Side-chain changes in a minibinder against a PadR family regulator

The target was a bacterial transcriptional regulator of the PadR family.

Target sequence: MKRAEEFLPLSQATYYILLSLREVRHGYGIIKDVEEISHGEVSMGPGTLYGALGKLEKQSIITKSKEIKGDRRKFYELTFLGKEVLLLEFKRLNSLVDNAKEYIEQLEGENNDNKEV

Starting binder sequence: SKERLRRLKRLAQEAHKEGDDEKLEEIWEELERMEKANPDEDIDQLMGFVDFLIEAGKDKKAKEAAENQ

Structure prediction before any mutation:
Amino acid sequence: MKRAEEFLPLSQATYYILLSLREVRHGYGIIKDVEEISHGEVSMGPGTLYGALGKLEKQSIITKSKEIKGDRRKFYELTFLGKEVLLLEFKRLNSLVDNAKEYIEQLEGENNDNKEV
Amino acid sequence: SKERLRRLKRLAQEAHKEGDDEKLEEIWEELERMEKANPDEDIDQLMGFVDFLIEAGKDKKAKEAAENQ
Repeated sequence: MKRAEEFLPLSQATYYILLSLREVRHGYGIIKDVEEISHGEVSMGPGTLYGALGKLEKQSIITKSKEIKGDRRKFYELTFLGKEVLLLEFKRLNSLVDNAKEYIEQLEGENNDNKEV
Repeated sequence: SKERLRRLKRLAQEAHKEGDDEKLEEIWEELERMEKANPDEDIDQLMGFVDFLIEAGKDKKAKEAAENQ
């Protein structure tokens, strides 16, 4: 049994947090990037963010990055496990879309037939 | 203790609502002293939370200053 699979499925918030950590970021930077890449569909407060960061750190999905001279802020990065979790969740989401494609196209075809009448 | 951390978190949220960055810095410095004396994941986590509030508050004040010019 793979360890990464044990963490799936991710919540939408967790998925975007891991995606924002494609680059090393501190907490405020994570929230800004999540809002940007989700086009405002996902927003979270600092309490929710730091609760999620704490859980992810205990699970070894993320870790503290090395300190930056002159900057006291806590920076985070994905671990190897964290990268695996993110990749597997992306594949899971793709599979959901792929499995539905034929039936969704059929639904769209029914609507188009009605319009032609 | 967990009770002490809950109190400090509540005080930080209150200071943030009032725009009291000096109080937020005092809380951060207290947490730093506690963490240096006894390293603890919960203290470290709350330090990040307080730094977030400080950055958010400064960003808000900078936006307000720009609007007044």

All structures and outcomes described here were computed from a structural model, and none was verified by measurement.

The first trial made the change L53H in the binder's third helix, where leucine only grazed the target's P46. The variant was predicted to bind far less strongly than the incumbent, the best design so far and at this point the starting one. It could not be placed reliably on the target. So slight a contact did not explain the loss, although histidine may have suited a nonpolar setting poorly.

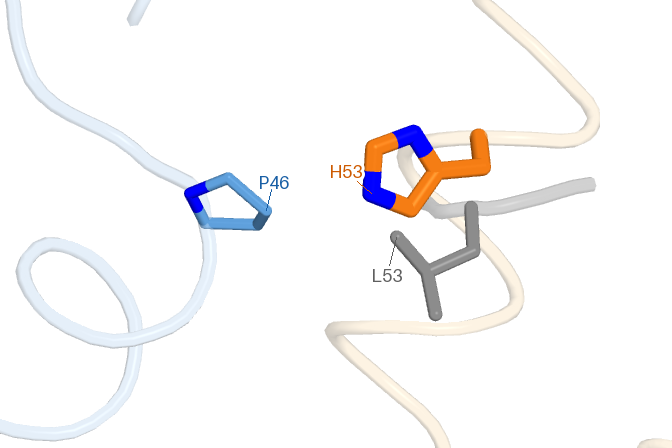
L53H beside the target's P46, with the old side chain in gray, the new one in orange and target residues in blue. In every panel, a dashed line is a polar contact in that particular model; the description keeps to bonds found in a majority of the models.

The next trial, E55S, replaced a third-helix glutamate that hydrogen-bonded to the target's H26, lay against H26 and Y28, and formed a salt bridge with R73. On this prediction, the change would make binding much weaker. Serine kept only the contact with Y28, probably because it lacked both the reach and the charge of glutamate.

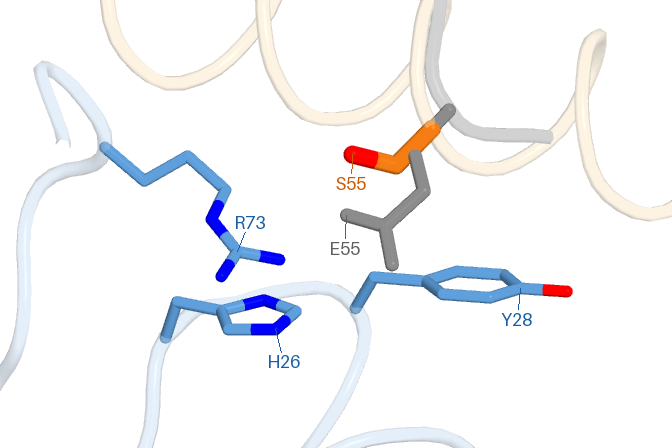
E55S with the target's H26, Y28 and R73.

M47A shortened a third-helix methionine that brushed the target's K74. The result was likely a far poorer binder than the incumbent. Alanine still brushed K74, but the binder's F52 lost contact with the target's L49. Methionine may have supported the surrounding packing, though the contacts left the size of the effect unexplained.

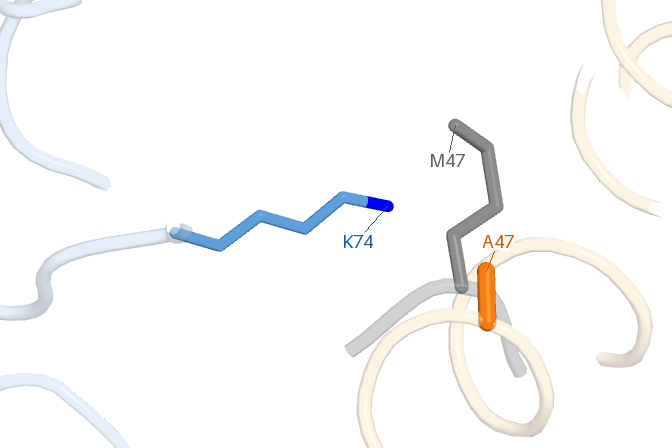
M47A beside the target's K74.

In the binder's second helix, E25W replaced a glutamate that formed a salt bridge with the target's R72. Adding this change was expected to weaken binding greatly, and no dependable bound arrangement emerged. Either the lost charge pair or the bulk of tryptophan could have been responsible.

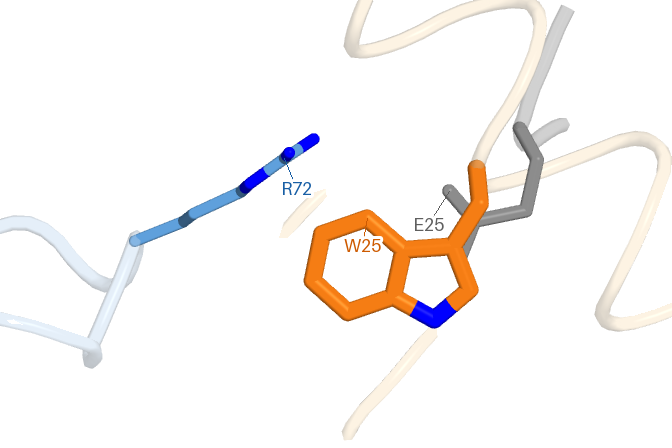
E25W beside the target's R72.

E55Y put an aromatic ring in place of the glutamate that engaged the target's H26, Y28 and R73. With tyrosine present, the binder's modelled hold loosened sharply, and its placement became uncertain. Tyrosine offered length and a hydroxyl group, but these apparently could not stand in for a carboxylate near R73.

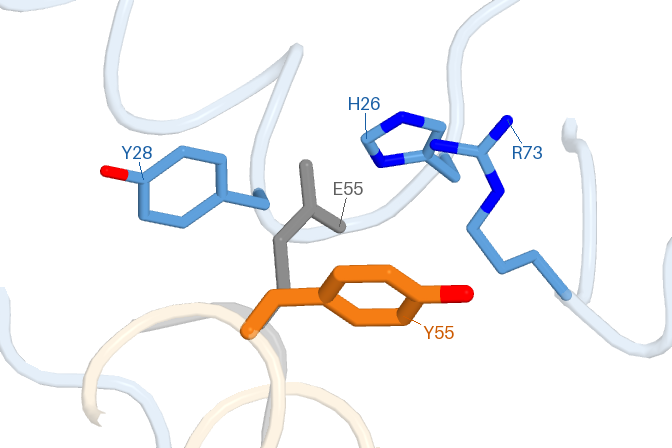
E55Y with the target's H26, Y28 and R73.

E41D+D59F altered two widely separated acids of the third helix. The binder's E41 had only a marginal contact with the target's K58, while D59 hydrogen-bonded to the target's Y28. Together the changes strongly disfavored predicted binding. D41 remained marginal, F59 rested against Y28 without the hydrogen bond, and the binder's F52 lost the target's L49. The missing hydrogen bond was a plausible cause, but neither change was tested alone.

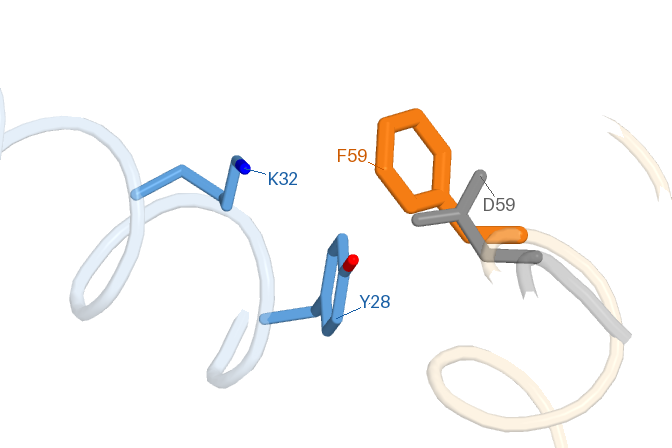
D59F with the target's Y28 and K32.

D51S+L53F replaced a third-helix aspartate, which lay against the target's R72 in a salt bridge, and the leucine that grazed the target's P46. This variant was computed to bind much less strongly than the incumbent and had no well-defined position on the target. Lost charge at position 51 or added bulk at 53 could each have contributed.

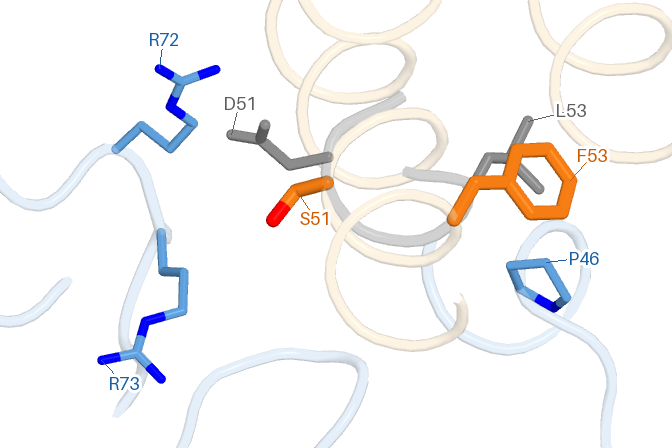
D51S+L53F with the target's P46, R72 and R73.

E55A cut the glutamate facing the target's H26, Y28 and R73 back to a methyl group. According to the prediction, this would make binding far weaker. Like serine, alanine touched only Y28. Since alanine is favorable in helices, the loss pointed to the missing interactions with H26 and R73 more than to a weakened helix.

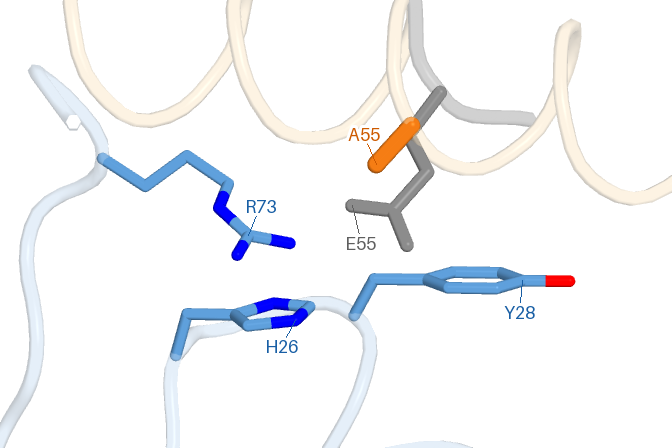
E55A with the target's H26, Y28 and R73.

E25G+F52Y removed a side chain paired with the target's R72 and added a hydroxyl to a third-helix phenylalanine nestled among the target's G27, Y28, I31, P46, L49 and Y50. The pair likely made a much poorer binder than the incumbent. G25 scarcely reached R72, and Y52 lost G27 and L49. The binder's D44, Q45 and D51 also lost packing against the target's K74, Y50 and R72, respectively, although its E55 gained packing against R73. Glycine in a helix, the lost charge and a hydroxyl in a largely nonpolar patch were all possible causes.

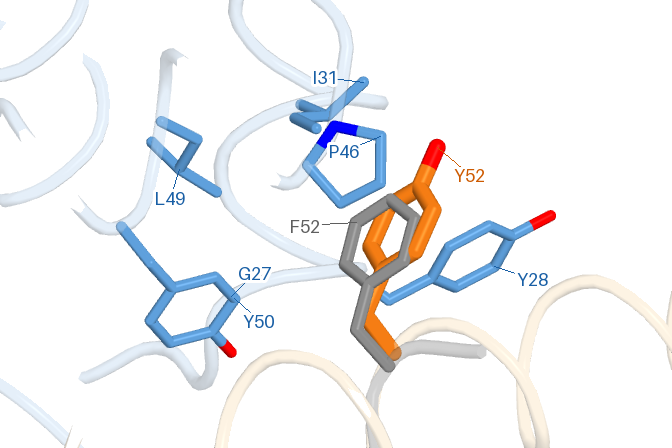
F52Y among the target's G27, Y28, I31, P46, L49 and Y50.

D44E+F49Q changed two third-helix residues. The aspartate formed salt bridges with the target's K64 and K74 and lay against K74, while the phenylalanine covered the target's P46, G47 and Y50. Adding both was expected to make binding tighter, and the variant became the incumbent. E44 kept only the K64 bridge, and Q49 touched the same residues as the ring had. An aromatic group thus seemed unnecessary at position 49, but the contacts did not explain the gain, and neither change could be credited separately.

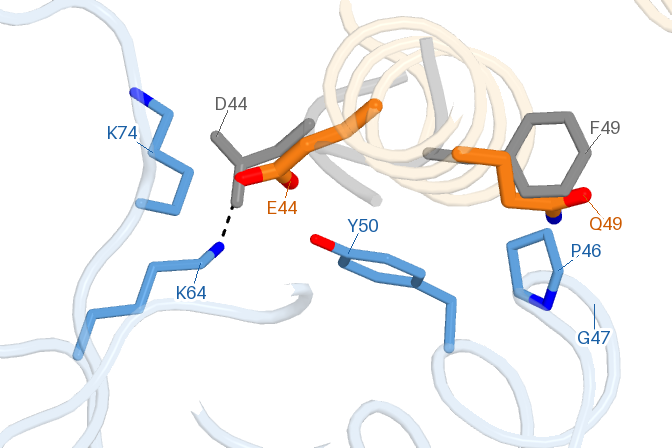
D44E+F49Q with the target's P46, G47, Y50, K64 and K74.

On this new background, A56G removed a third-helix methyl group that rested on the target's Y28. With glycine present, the predicted hold loosened greatly, and no reliable complex was obtained. Glycine probably cost both a close nonpolar contact and some helix stability.

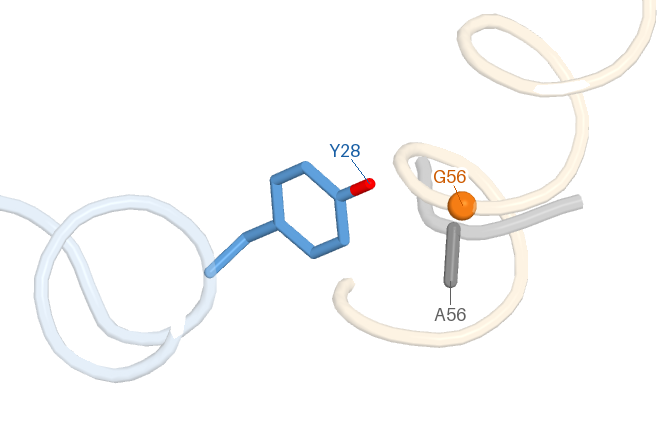
A56G beside the target's Y28.

F52I+E55K replaced the phenylalanine in the patch around the target's Y28 and P46, and reversed the charge facing the target's H26 and R73. The combination heavily disfavored binding in the model and left the binder's position unresolved. Repulsion between lysine and R73 was a reasonable suspect, while the part played by isoleucine could not be separated.

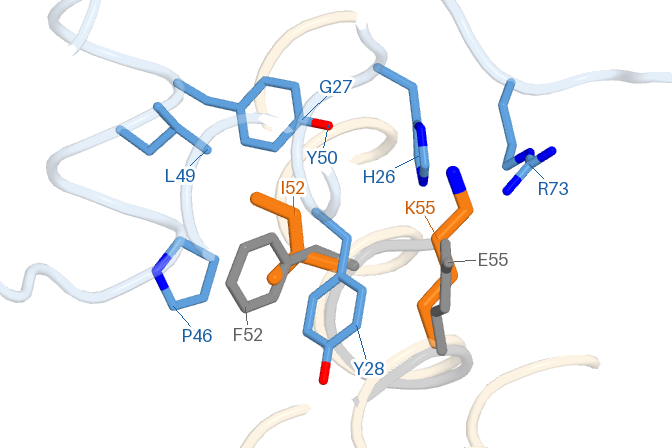
F52I+E55K laid onto the earlier design's pose, with the target's H26, G27, Y28, P46, L49, Y50 and R73.

E55K was then tried alone, at the glutamate that contacted the target's H26, Y28 and R73. The variant was predicted to bind far less strongly than the incumbent, again without a trustworthy placement. Lysine was therefore sufficient for a large loss. Together with serine, tyrosine and alanine, it suggested that this site depended on a negative charge within reach of H26 and R73.

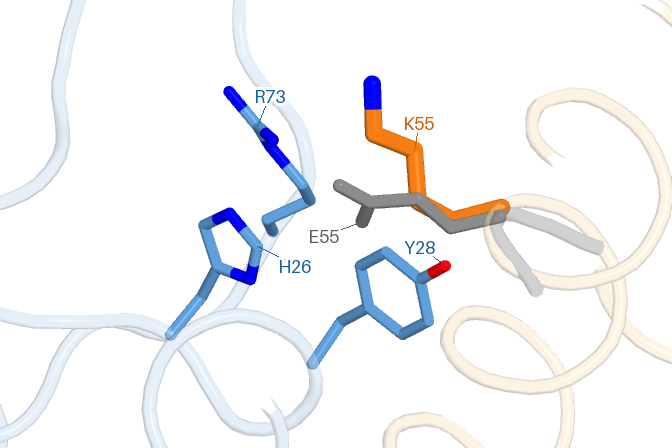
E55K with the target's H26, Y28 and R73.

F52V put a small branched side chain in place of the ring that touched the target's G27, Y28, I31, P46, L49 and Y50. On this prediction, the change would make binding stronger, and it joined D44E+F49Q in the incumbent. Valine kept G27, Y28, I31 and P46 but gave up L49 and Y50. The binder also lost the backbone hydrogen bond from its G48 to Y50, and the packing of its D51 against the target's R72. These losses did not explain a gain, though a compact nonpolar group may have fitted the patch more easily.

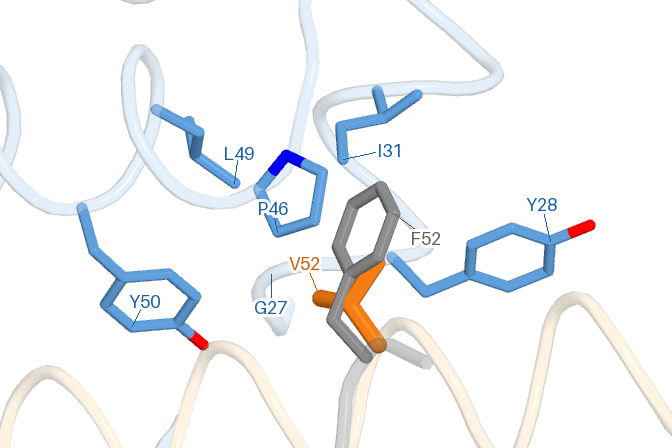
F52V among the target's G27, Y28, I31, P46, L49 and Y50.

D51L exchanged the aspartate, still in a salt bridge with the target's R72, for a nonpolar residue of similar shape. This likely gave a far poorer binder than the incumbent. Leucine lay against R72, but touching the arginine apparently did not make up for pairing with its charge.

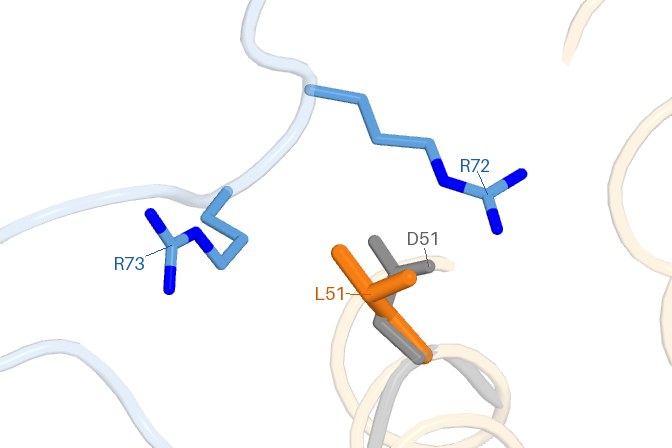
D51L with the target's R72 and R73.

Q45S+D51L combined that replacement of the acid facing the target's R72 with the shortening of a third-helix glutamine that leaned on the target's Y50. Adding the pair was expected to make binding much weaker. The binder sat differently, with its L51 against the target's Y28, I31 and P46 and its S45 making no consistent contact. Leucine may have favored this nonpolar patch, and since D51L alone had been costly, the trial said little about serine.

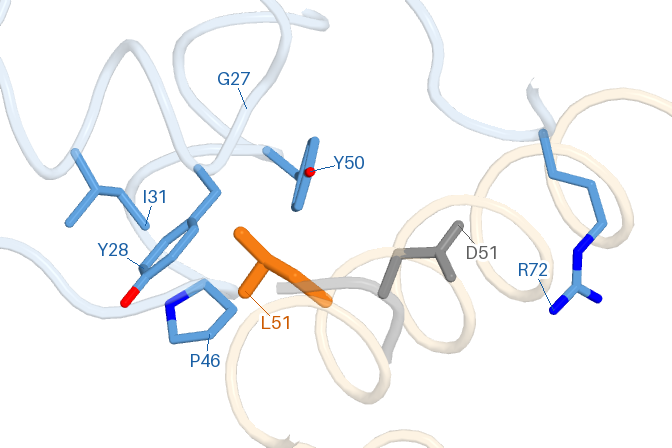
D51L with the target's G27, Y28, I31, P46, Y50 and R72.

D51Y placed a tyrosine where aspartate paired with the target's R72. With this change present, the computed hold on the target loosened markedly. The ring lay against the target's R72 and R73, but the R72 salt bridge was gone, as was the one between the binder's E55 and R73. As with leucine, packing seemed a poor substitute for charge.

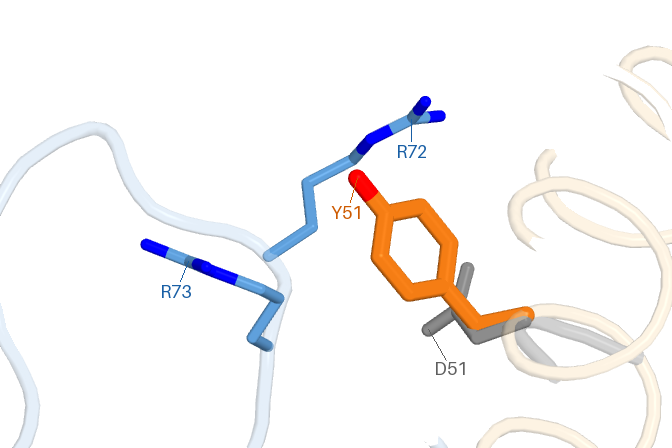
D51Y with the target's R72 and R73.

Q45S on its own shortened the glutamine that leaned on the target's Y50. The change favored predicted binding and was carried forward. Serine only skimmed Y50, so no new contact accounted for the gain; a smaller side chain may have eased crowding beside the ring.

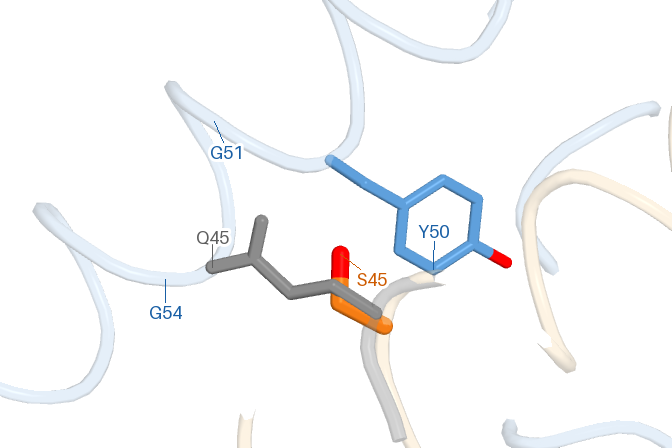
Q45S with the target's Y50, G51 and G54.

The best design overall carried D44E+Q45S+F49Q+F52V. It was predicted to bind far better than the starting design, and its interface was modelled with confidence.

Final binder sequence: SKERLRRLKRLAQEAHKEGDDEKLEEIWEELERMEKANPDEDIESLMGQVDVLIEAGKDKKAKEAAENQ

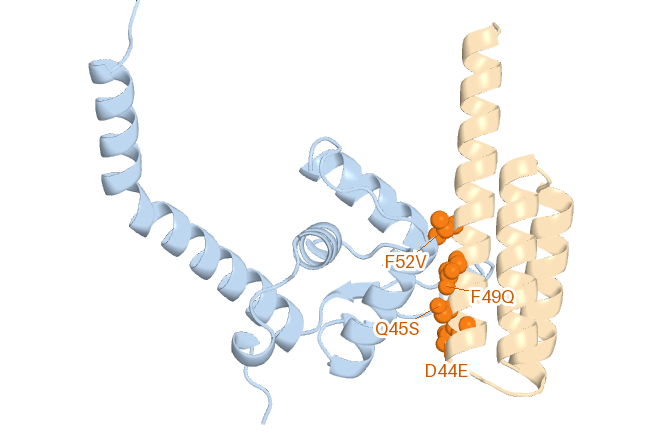
The whole final complex, with the target in pale blue, the binder in pale orange and the side chains that differ from the start as orange spheres.

The predictions favored a binder whose third helix set a compact nonpolar center among acidic side chains. The clearest preferences were for glutamate at binder position 55, facing the target's H26 and R73, and aspartate at 51, facing the target's R72. From the second helix, the binder's E25 paired with the same arginine and its W28 rested against it. Farther out, the binder's E41, E44 and D59 formed salt bridges with the target's K58, K64 and K32, respectively, and D59 also hydrogen-bonded to the target's Y28, although their individual contributions were not isolated.

At the center, the predictions favored valine at binder position 52 against the target's G27, Y28, I31 and P46, leucine at 53 against P46, and alanine at 56 against Y28. Near the target's Y50, serine was preferred at binder position 45 and glutamine served at 49, so larger side chains and more contacts were not always an advantage. The predictions argued against removing or reversing the negative charges facing the target's arginines, even in exchange for bulky packing groups, and against histidine at binder position 53, glycine at 56 or alanine in place of the seemingly peripheral methionine at 47.